# Reading a nanobody interface with SecB

The target is a Bacteroidota protein annotated as preprotein translocase subunit SecB. The modelled site runs along one of its beta strands and takes in neighbouring strands, loops and a helix near the C-terminus.

Target sequence: MEQTQVNIAVKKIKDIEFFINEEFELANPPIANIGFELTTNINLNDKSVEMLLTTTFVDPTNGNVLMKIKTSNVFLFLELANFHKPDRNEFDIPDNVLVTFLSLSISHSRALLAKNALGTKFADLYIPIVNPSEILKQLFSKQ

The binder is a nanobody of 112 residues, with three binding loops called CDR1, CDR2 and CDR3.

Starting binder sequence: EVQLVESGGGLVQAGGSLRLSCVASGIRSSTILEAWYRQPPGNERDWVATIAVLNPSYADSVKGRFTVSRDNAKNTLYLQMNSLEPEDTATYYCWDANSDIWGQGTLVTVSS

Here is the predicted structure of the unmutated complex.
Amino acid sequence: MEQTQVNIAVKKIKDIEFFINEEFELANPPIANIGFELTTNINLNDKSVEMLLTTTFVDPTNGNVLMKIKTSNVFLFLELANFHKPDRNEFDIPDNVLVTFLSLSISHSRALLAKNALGTKFADLYIPIVNPSEILKQLFSKQ
Amino acid sequence: EVQLVESGGGLVQAGGSLRLSCVASGIRSSTILEAWYRQPPGNERDWVATIAVLNPSYADSVKGRFTVSRDNAKNTLYLQMNSLEPEDTATYYCWDANSDIWGQGTLVTVSS
């Protein structure tokens, strides 16, 4: 049995937007639902994959947006060229690699959110533990 | 550019049903956060339902009668409205929270 070698590293982690909606209050006890938005940027020359992940908190009782954080999560993927489809300029990156990058991006976002939200009225809201394989399926279903 | 287009509105008798659709086009990103709002004549826009990572949520006035769902293959958000009442008369809008984009709206009129 032969395994495909995958060499990955974290190249950059940065929060690029953080927003709270000052006019809304957090319920006691606090409850929130979350949404994700994912944009993936690939640079073959740098052998890099960037995940821009936006996490949005909504109040499930009234639909109000409470806060957002957008993070840039850049990974080095040395074998990236092996997955390039040059006829369409597309990349067929293995799901296990994408799940790893997404899982790390969610974790980076959880930590950066906790830091940014410290001292605000939303400091007790956290990105919950999620199944990154299930999130990937929801984000990439049918295209 | 992201565009959202609602359809399925119309005139319906009280007690009836309608299904609204919202089709998104021009999307470069993937999202798990969308909502329905409505604006009754002469009133402000009210939240109806949100679909997100956790379970969908609903305004108290529509719980048990309305169901939000998504067909990811068609990139379409749905609102199934059952047991319609005259108070449900409004223009219904879909909203994509991540891009902060609204559709044009579709009018639902519920007659007694």
């Amino acid at each position: 049995m032969e395994q495909t070698q995958v060499n990955i590293a974290v190249k950059k982690i940065k929060d690029i937007e953080f927003f709270i909606n000052e006019e809304f209050e957090l319920a006691n006890p606090p409850i929130a639902n979350i949404g994700f938005e994912l944009t993936t940027n690939i640079n073959l020359n740098d052998k890099s994959v960037e995940m821009l992940l936006t996490t949005t908190f909504v109040d499930p009782t009234n639909g109000n947006v409470l806060m957002k954080i957008k993070t840039s999560n850049v990974f080095l993927f040395l074998e990236l060229a092996n997955f390039h489809k040059p006829d369409r300029n597309e990349f067929d990156i293995p799901d296990n690699v994408l799940v790893t990058f997404l899982s790390l991006s969610i974790s980076h976002s959880r930590a950066l959110l906790a830091k940014n939200a410290l001292g605000t009225k939303f400091a007790d809201l956290y990105i919950p533990i999620v199944n990154p394989s299930e999130i990937l399926k929801q984000l990439f279903s049918k295209q | 550019e992201v565009q959202l287009v609602e359809s399925g509105g119309g005139l319906v008798q009280a007690g009836g049903s309608l299904r609204l659709s919202c089709v998104a086009s021009g999307i470069r990103s993937s999202t798990i956060l969308e909502a329905w709002y409505r604006q009754p004549p002469g009133n402000e826009r009210d939240w109806v339902a949100t679909i997100a990572v956790l379970n969908p949520s609903y305004a108290d006035s529509v719980k048990g009668r309305f169901t939000v769902s998504r067909d990811n293959a068609k990139n379409t958000l749905y609102l199934q409205m059952n047991s319609l009442e005259p108070e449900d008369t409004a223009t219904y809008y879909c909203w994509d929270a991540n891009s902060d984009i609204w559709g044009q709206g579709t009018l639902v009129t519920v007659s007694s």

Numbering runs sequentially along each chain and follows no antibody scheme. All structures and binding outcomes here are computed predictions, not measurements. Every edit is to the binder, and each variant is built from, and compared with, the best design so far.

## CDR2 and CDR1 along the target's strand

Q: What happens to binding of the target when the binder carries the edit leucine 54 to arginine?

A: Binding probably deteriorates sharply. In CDR2, Leu54 packs against the target's Asn33 and hydrogen-bonds to it through the backbone. With arginine, no reliable complex is predicted, perhaps because a long, charged side chain suits this spot poorly. The starting design stays.

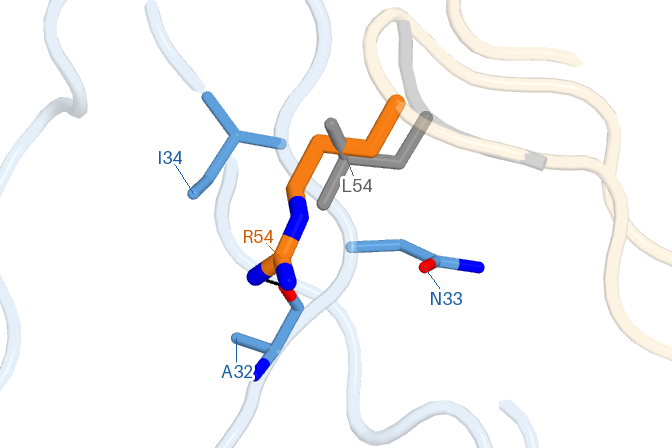
Leucine 54 to arginine near the target's Ala32, Asn33 and Ile34, with the old side chain gray, the new one orange and target residues blue. These views use one predicted model apiece and draw its polar contacts as dashes; the text counts only contacts that most of the models share.

Q: Is complex formation with the target favoured or disfavoured by alanine 52 to glycine?

A: Strongly disfavoured, the prediction says. The methyl group of Ala52, in CDR2, rests on the target's Asn33, and the variant finds no convincing placement. Glycine removes that methyl and frees the backbone, which may unsettle the loop in this design. The edit is dropped.

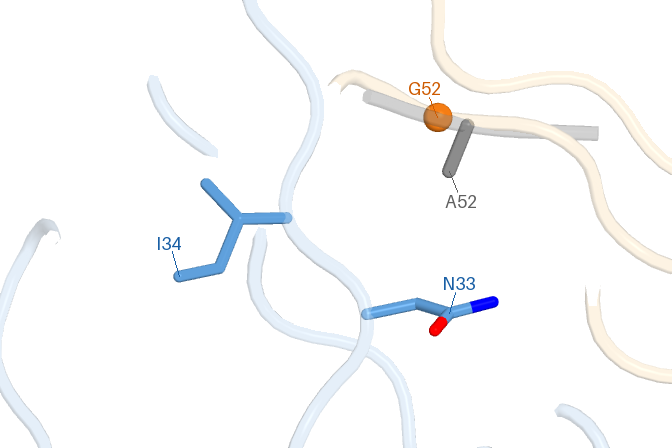
Alanine 52 to glycine beside the target's Asn33 and Ile34.

Q: Could serine 30 to aspartate, threonine 31 to tyrosine and threonine 50 to isoleucine together give the binder a tighter hold on the target?

A: No, the predicted hold is far looser. In CDR1, Ser30 hydrogen-bonds to the backbones of the target's Leu38 and Leu139, and Thr31 to that of Phe36. Thr50, in CDR2, only grazes the target's Val58 and Gly63. The variant has no dependable pose, and no single edit can be blamed. All three are discarded.

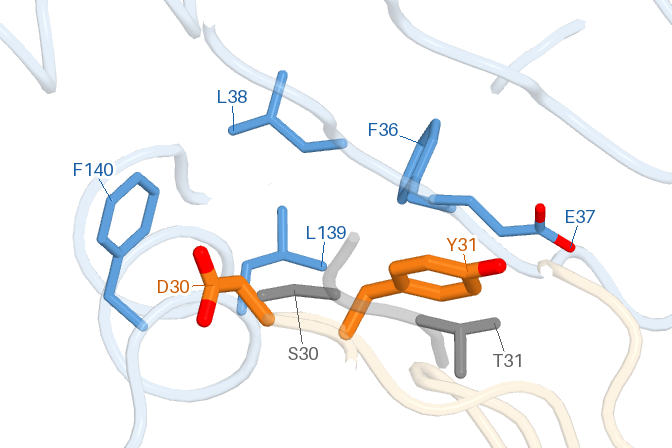
Serine 30 to aspartate and threonine 31 to tyrosine near the target's Phe36, Glu37, Leu38 and Leu139.

Q: Does the leucine 54 to phenylalanine variant bind the target less well than the best design so far?

A: No, it is predicted to bind better. Phe54 keeps leucine's contacts with the target's Asn33 and also reaches Pro128, while the binder's Thr31 gains packing on the target's Glu37. Aromatic rings often sit well against proline, which may be why this enlargement helps where arginine does not. Phe54 is carried forward.

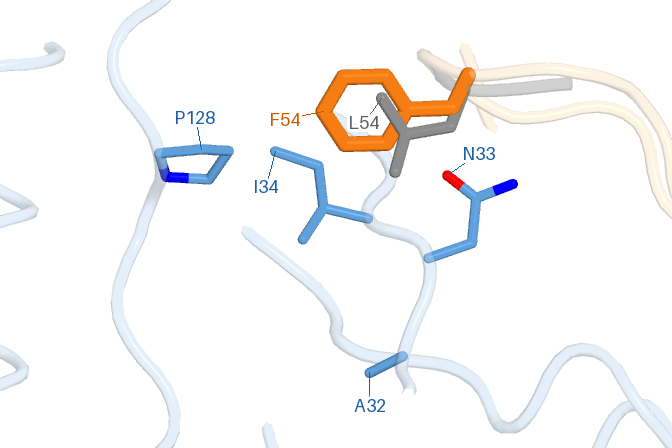
Leucine 54 to phenylalanine with the target's Asn33, Ile34 and Pro128.

## Around the target's Phe36, Glu37 and Leu38

Q: What is the net effect on binding when the best design so far is altered by asparagine 98 to valine?

A: A predicted net loss. Asn98, in CDR3, packs on the target's Glu37 and hydrogen-bonds to Thr56. Valine keeps that packing and a backbone bond to the target's Lys68, and adds contact with Thr54, but its side chain cannot hydrogen-bond. Losing the Thr56 bond plausibly outweighs the gains, so Asn98 stays.

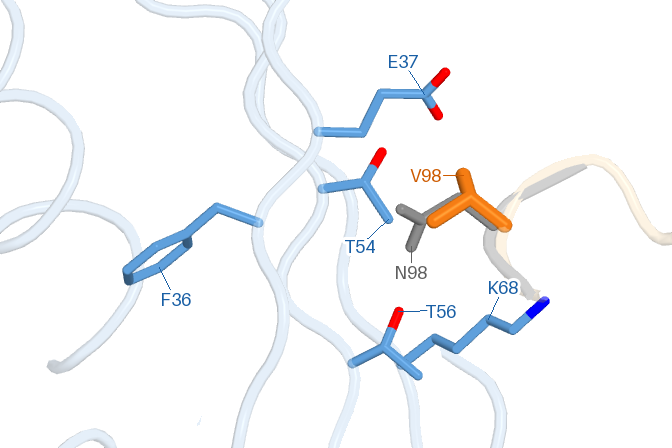
Asparagine 98 to valine among the target's Glu37, Thr54, Thr56 and Lys68.

Q: Does isoleucine 32 to leucine damage the interface between this binder and the target?

A: Yes, binding likely suffers. Ile32, in CDR1, pairs backbones with the target's Phe36 and packs against Phe36, Ile135, Gln138 and Leu139. Leucine loses the contact with Ile135, as does the binder's Val53, and the binder's Thr31 and Phe54 lose hydrogen bonds. The two side chains are isomers, so the position of the branch seems to matter here. Ile32 is retained.

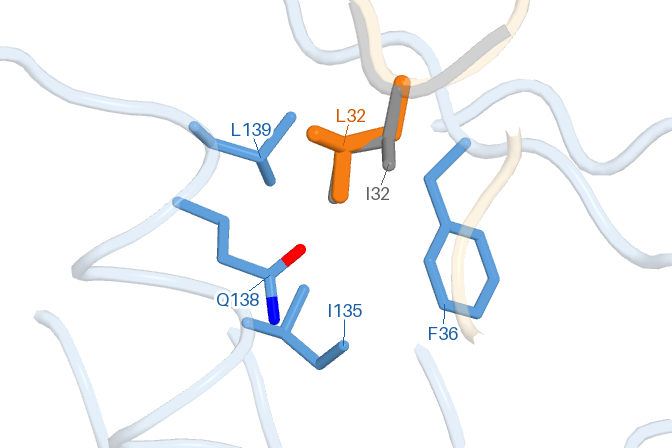
Isoleucine 32 to leucine against the target's Phe36, Ile135, Gln138 and Leu139.

Q: What happens to binding when the binder carries serine 29 to isoleucine?

A: Binding probably deteriorates. Ser29, in CDR1, hydrogen-bonds to the target's Glu37 and packs on Glu37 and Thr39. Isoleucine merely brushes Glu37 and Leu38. This polar stretch of strand appears to prefer a hydroxyl to a larger hydrocarbon, and serine stays.

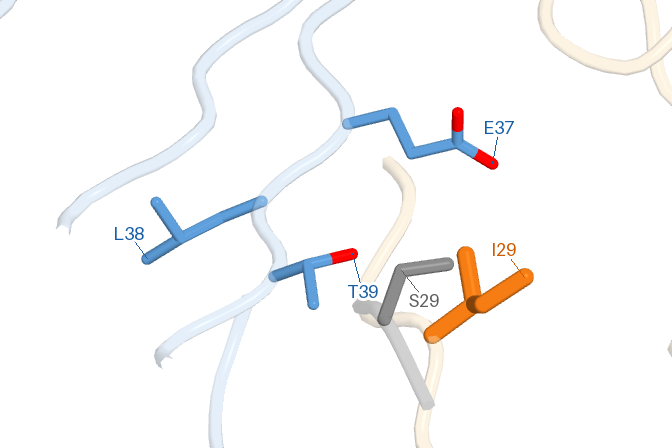
Serine 29 to isoleucine beside the target's Glu37, Leu38 and Thr39.

Q: With Phe54 now in the binder, is complex formation favoured or disfavoured by alanine 52 to glycine?

A: Heavily disfavoured in the model. The edit again removes the methyl that lies against the target's Asn33, and again no trustworthy complex emerges. Phe54 alone does not make glycine acceptable, and the edit is set aside.

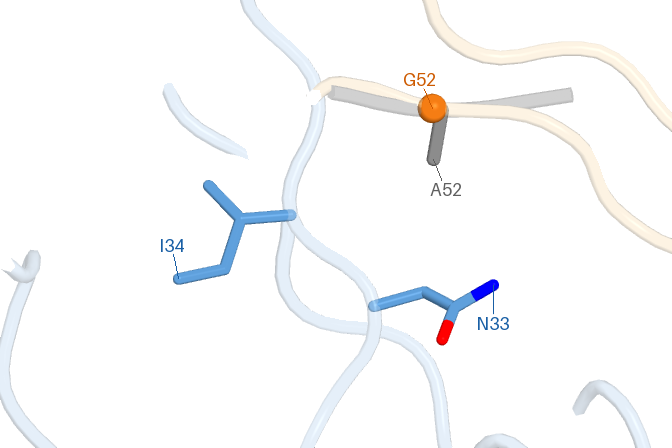
Alanine 52 to glycine near the target's Asn33 and Ile34.

Q: Could threonine 31 to phenylalanine give the binder a tighter hold on the target?

A: No, a much looser hold is expected. Thr31 hydrogen-bonds to the backbone of the target's Phe36 and packs on Glu37. Phenylalanine swaps the hydroxyl for a bulky ring, and the variant cannot be placed with confidence. Either change could be responsible, and threonine is kept.

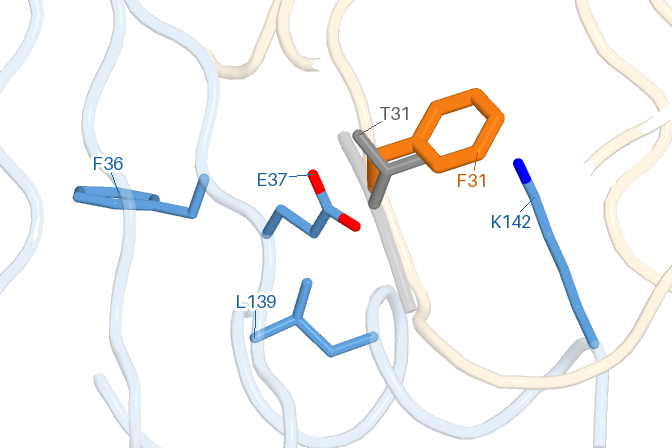
Threonine 31 to phenylalanine near the target's Phe36, Glu37 and Leu139.

Q: Does the threonine 31 to valine variant bind less well than the best design so far?

A: Yes, it is predicted to bind far less well, with no reliable pose. Valine has nearly threonine's shape but carries a methyl in place of the hydroxyl. Bulk alone therefore cannot explain the losses at this position, which points to the hydroxyl and its bond to the target's Phe36 backbone. Thr31 remains.

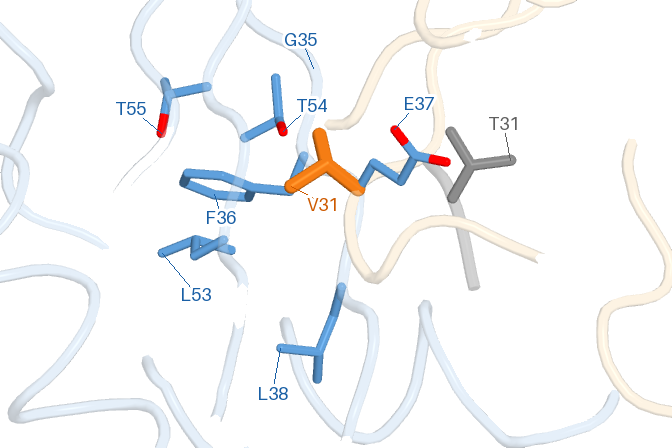
Threonine 31 to valine, laid onto the earlier design's pose, by the target's Gly35, Phe36, Glu37 and Leu38.

Q: What is the net effect on binding of serine 30 to glutamine?

A: Essentially no net effect is predicted. Gln30 keeps the backbone pairing with the target's Leu38 and the packing on Leu139. It gives up serine's hydrogen bond to the Leu139 backbone but reaches Phe140, and the two changes may cancel. The best design so far keeps serine.

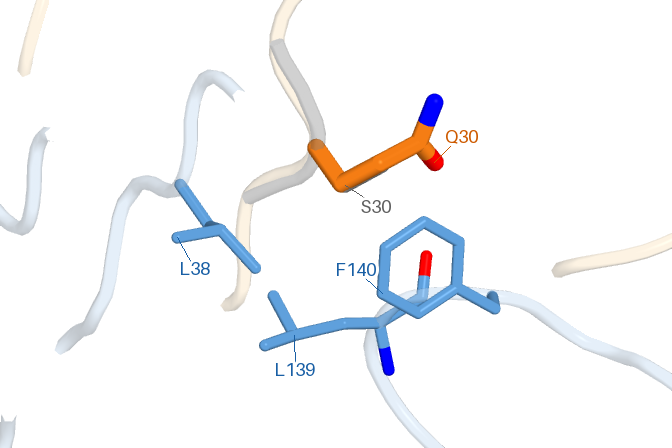
Serine 30 to glutamine with the target's Leu38, Leu139 and Phe140.

## CDR3 and the ends of the target's strand

Q: Does alanine 97 to proline damage the interface?

A: No, it likely benefits binding. Like alanine, Pro97 in CDR3 makes a backbone hydrogen bond to the target's Lys68. Elsewhere, the binder's Asn72 gains a bond to the target's Ser141, and its Thr31 loses packing on the target's Glu37. These contacts do not clearly explain the gain, though proline may stiffen the loop in a useful shape. Pro97 is carried forward.

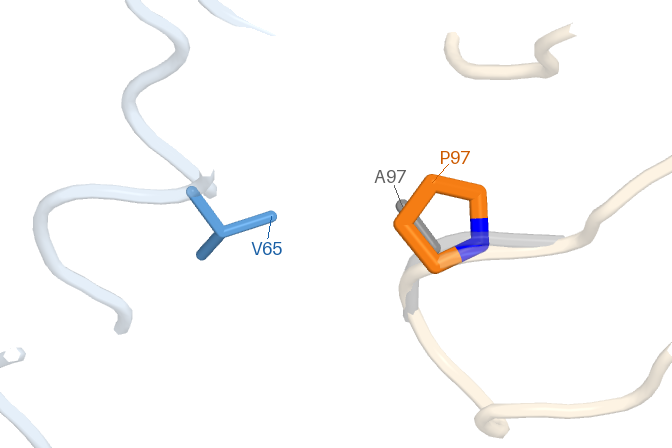
Alanine 97 to proline near the target's Val65.

Q: What happens to binding when the binder carries serine 30 to arginine, alanine 52 to glycine and asparagine 98 to serine together?

A: Binding probably improves. Arg30 keeps the pairing with the target's Leu38 and the packing on Leu139, without serine's bond to the Leu139 backbone. Ser98 preserves the hydrogen bond to the target's Thr56 and adds a backbone bond to Lys68. Gly52 only skims the target's Ile34.

Elsewhere, the binder's Phe54 lets go of the target's Asn33, while its framework residue Tyr37 gains a bond to the target's Gly63 backbone. No one edit can take the credit, but the cost of Gly52 evidently depends on the rest of the binder. All three edits are kept.

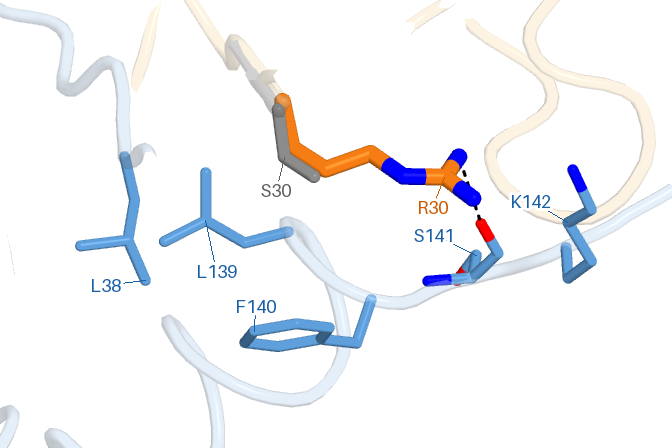
Serine 30 to arginine beside the target's Leu38, Leu139 and Phe140.

Q: Is complex formation favoured or disfavoured by arginine 28 to asparagine?

A: Favoured, according to the prediction. Arg28, in CDR1, makes only glancing contact with the target's Thr39, whereas Asn28 pairs its backbone with Thr40. The binder's Ser29 also shifts its hydrogen bond from the target's Glu37 to Thr39. The shorter side chain may let CDR1 follow the strand further. Asn28 is carried forward.

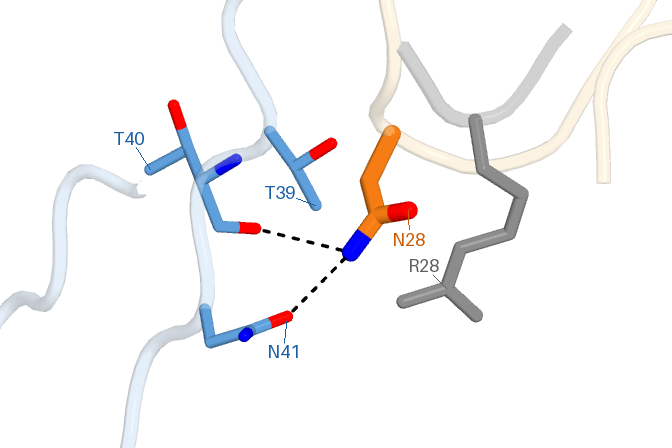
Arginine 28 to asparagine along the target's Thr39, Thr40 and Asn41.

## Contacts near the target's Asn33 and Thr39

Q: Could asparagine 55 to aspartate give the binder a tighter hold on the target?

A: No, the modelled hold stays similar. Either residue at this CDR2 position bonds to the target's Asn33 through its backbone, which may be why the added charge matters little. Asn55 stays.

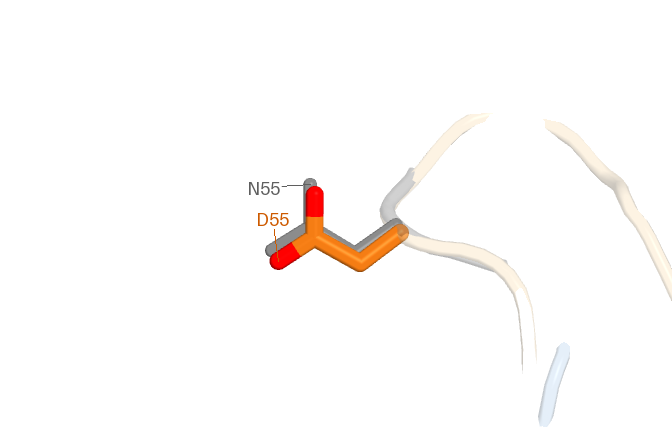
Asparagine 55 to aspartate, with no target residue close enough to be drawn.

Q: Does the serine 29 to threonine variant bind less well than the best design so far?

A: No, it is predicted to bind about as well. Threonine keeps the hydrogen bond to the target's Thr39 and adds packing on Glu37, to no clear benefit. Set beside the isoleucine result, this suggests that the hydroxyl is what counts. Serine is retained.

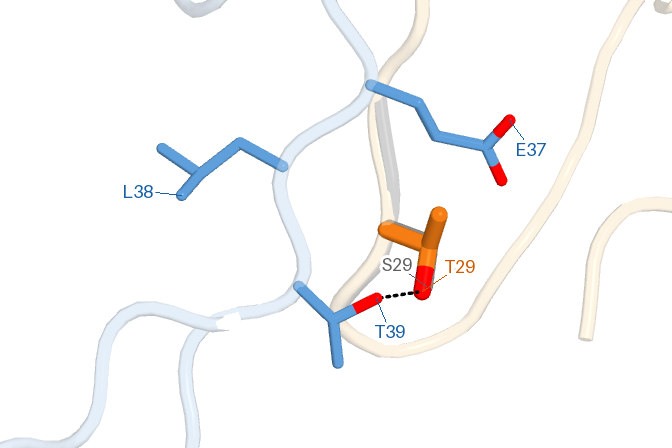
Serine 29 to threonine beside the target's Glu37, Leu38 and Thr39.

Q: What is the net effect on binding of serine 29 to glycine, leucine 33 to phenylalanine and threonine 50 to lysine together?

A: A large predicted loss, with no credible complex. Glycine removes the hydroxyl that bonds to the target's Thr39. Phenylalanine may crowd the spot where Leu33, in CDR1, rests on the target's Gly35, Thr56 and Val58. Lysine brings length and charge where Thr50 now packs on the target's Asn33 and Val58. Their effects cannot be separated, and none is kept.

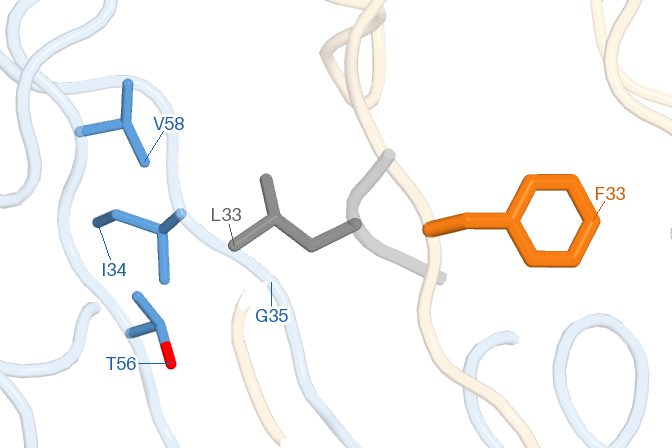
Leucine 33 to phenylalanine, laid onto the earlier design's pose, near the target's Gly35, Thr56 and Val58.

## What this target wants from a binder

The overall best design carries Asn28, Arg30, Gly52, Phe54, Pro97 and Ser98. Its interface is modelled with confidence, and it is predicted to bind far better than the starting design.

Final binder sequence: EVQLVESGGGLVQAGGSLRLSCVASGINSRTILEAWYRQPPGNERDWVATIGVFNPSYADSVKGRFTVSRDNAKNTLYLQMNSLEPEDTATYYCWDPSSDIWGQGTLVTVSS

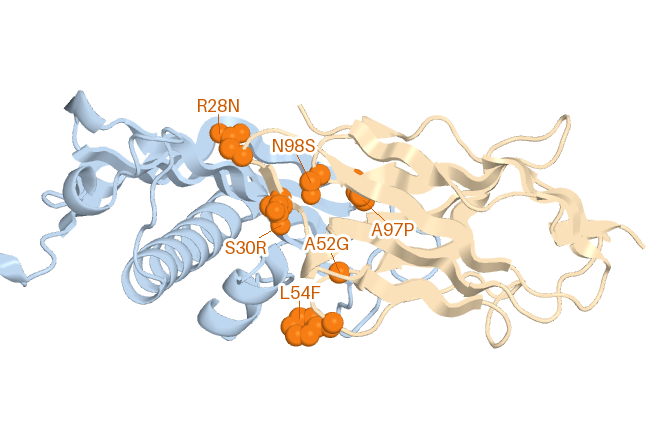
The whole final complex, with the target pale blue, the binder pale orange and side chains that differ from the start as orange spheres.

The predictions favour a binder that pairs its backbone with the target's strand: binder positions 28, 30, 32 and 53 meet the target's Thr40, Leu38, Phe36 and Ile34, respectively. Hydrophobic packing supports this pairing, with the binder's Ile32 against the target's helix, its Leu33 on the sheet and its Phe54 on the target's Pro128. The binder's Trp47 and Trp95 cover the target's loop from Pro60 to Val65, though neither is tested by an edit.

The predictions also favour small polar side chains: serine or threonine at binder position 29, threonine at 31, and serine or asparagine at 98 to bond with the target's Thr56. Proline is preferred to alanine at 97. Position 30 accommodates longer polar residues, and 55 accepts aspartate.

The edits to avoid, on these predictions, are hydrophobic replacements at binder positions 29, 31 and 98, leucine at 32 and arginine at 54. Glycine at 52 is strongly disfavoured as a lone edit, and is tolerated here only in a design that also carries Arg30, Pro97 and Ser98.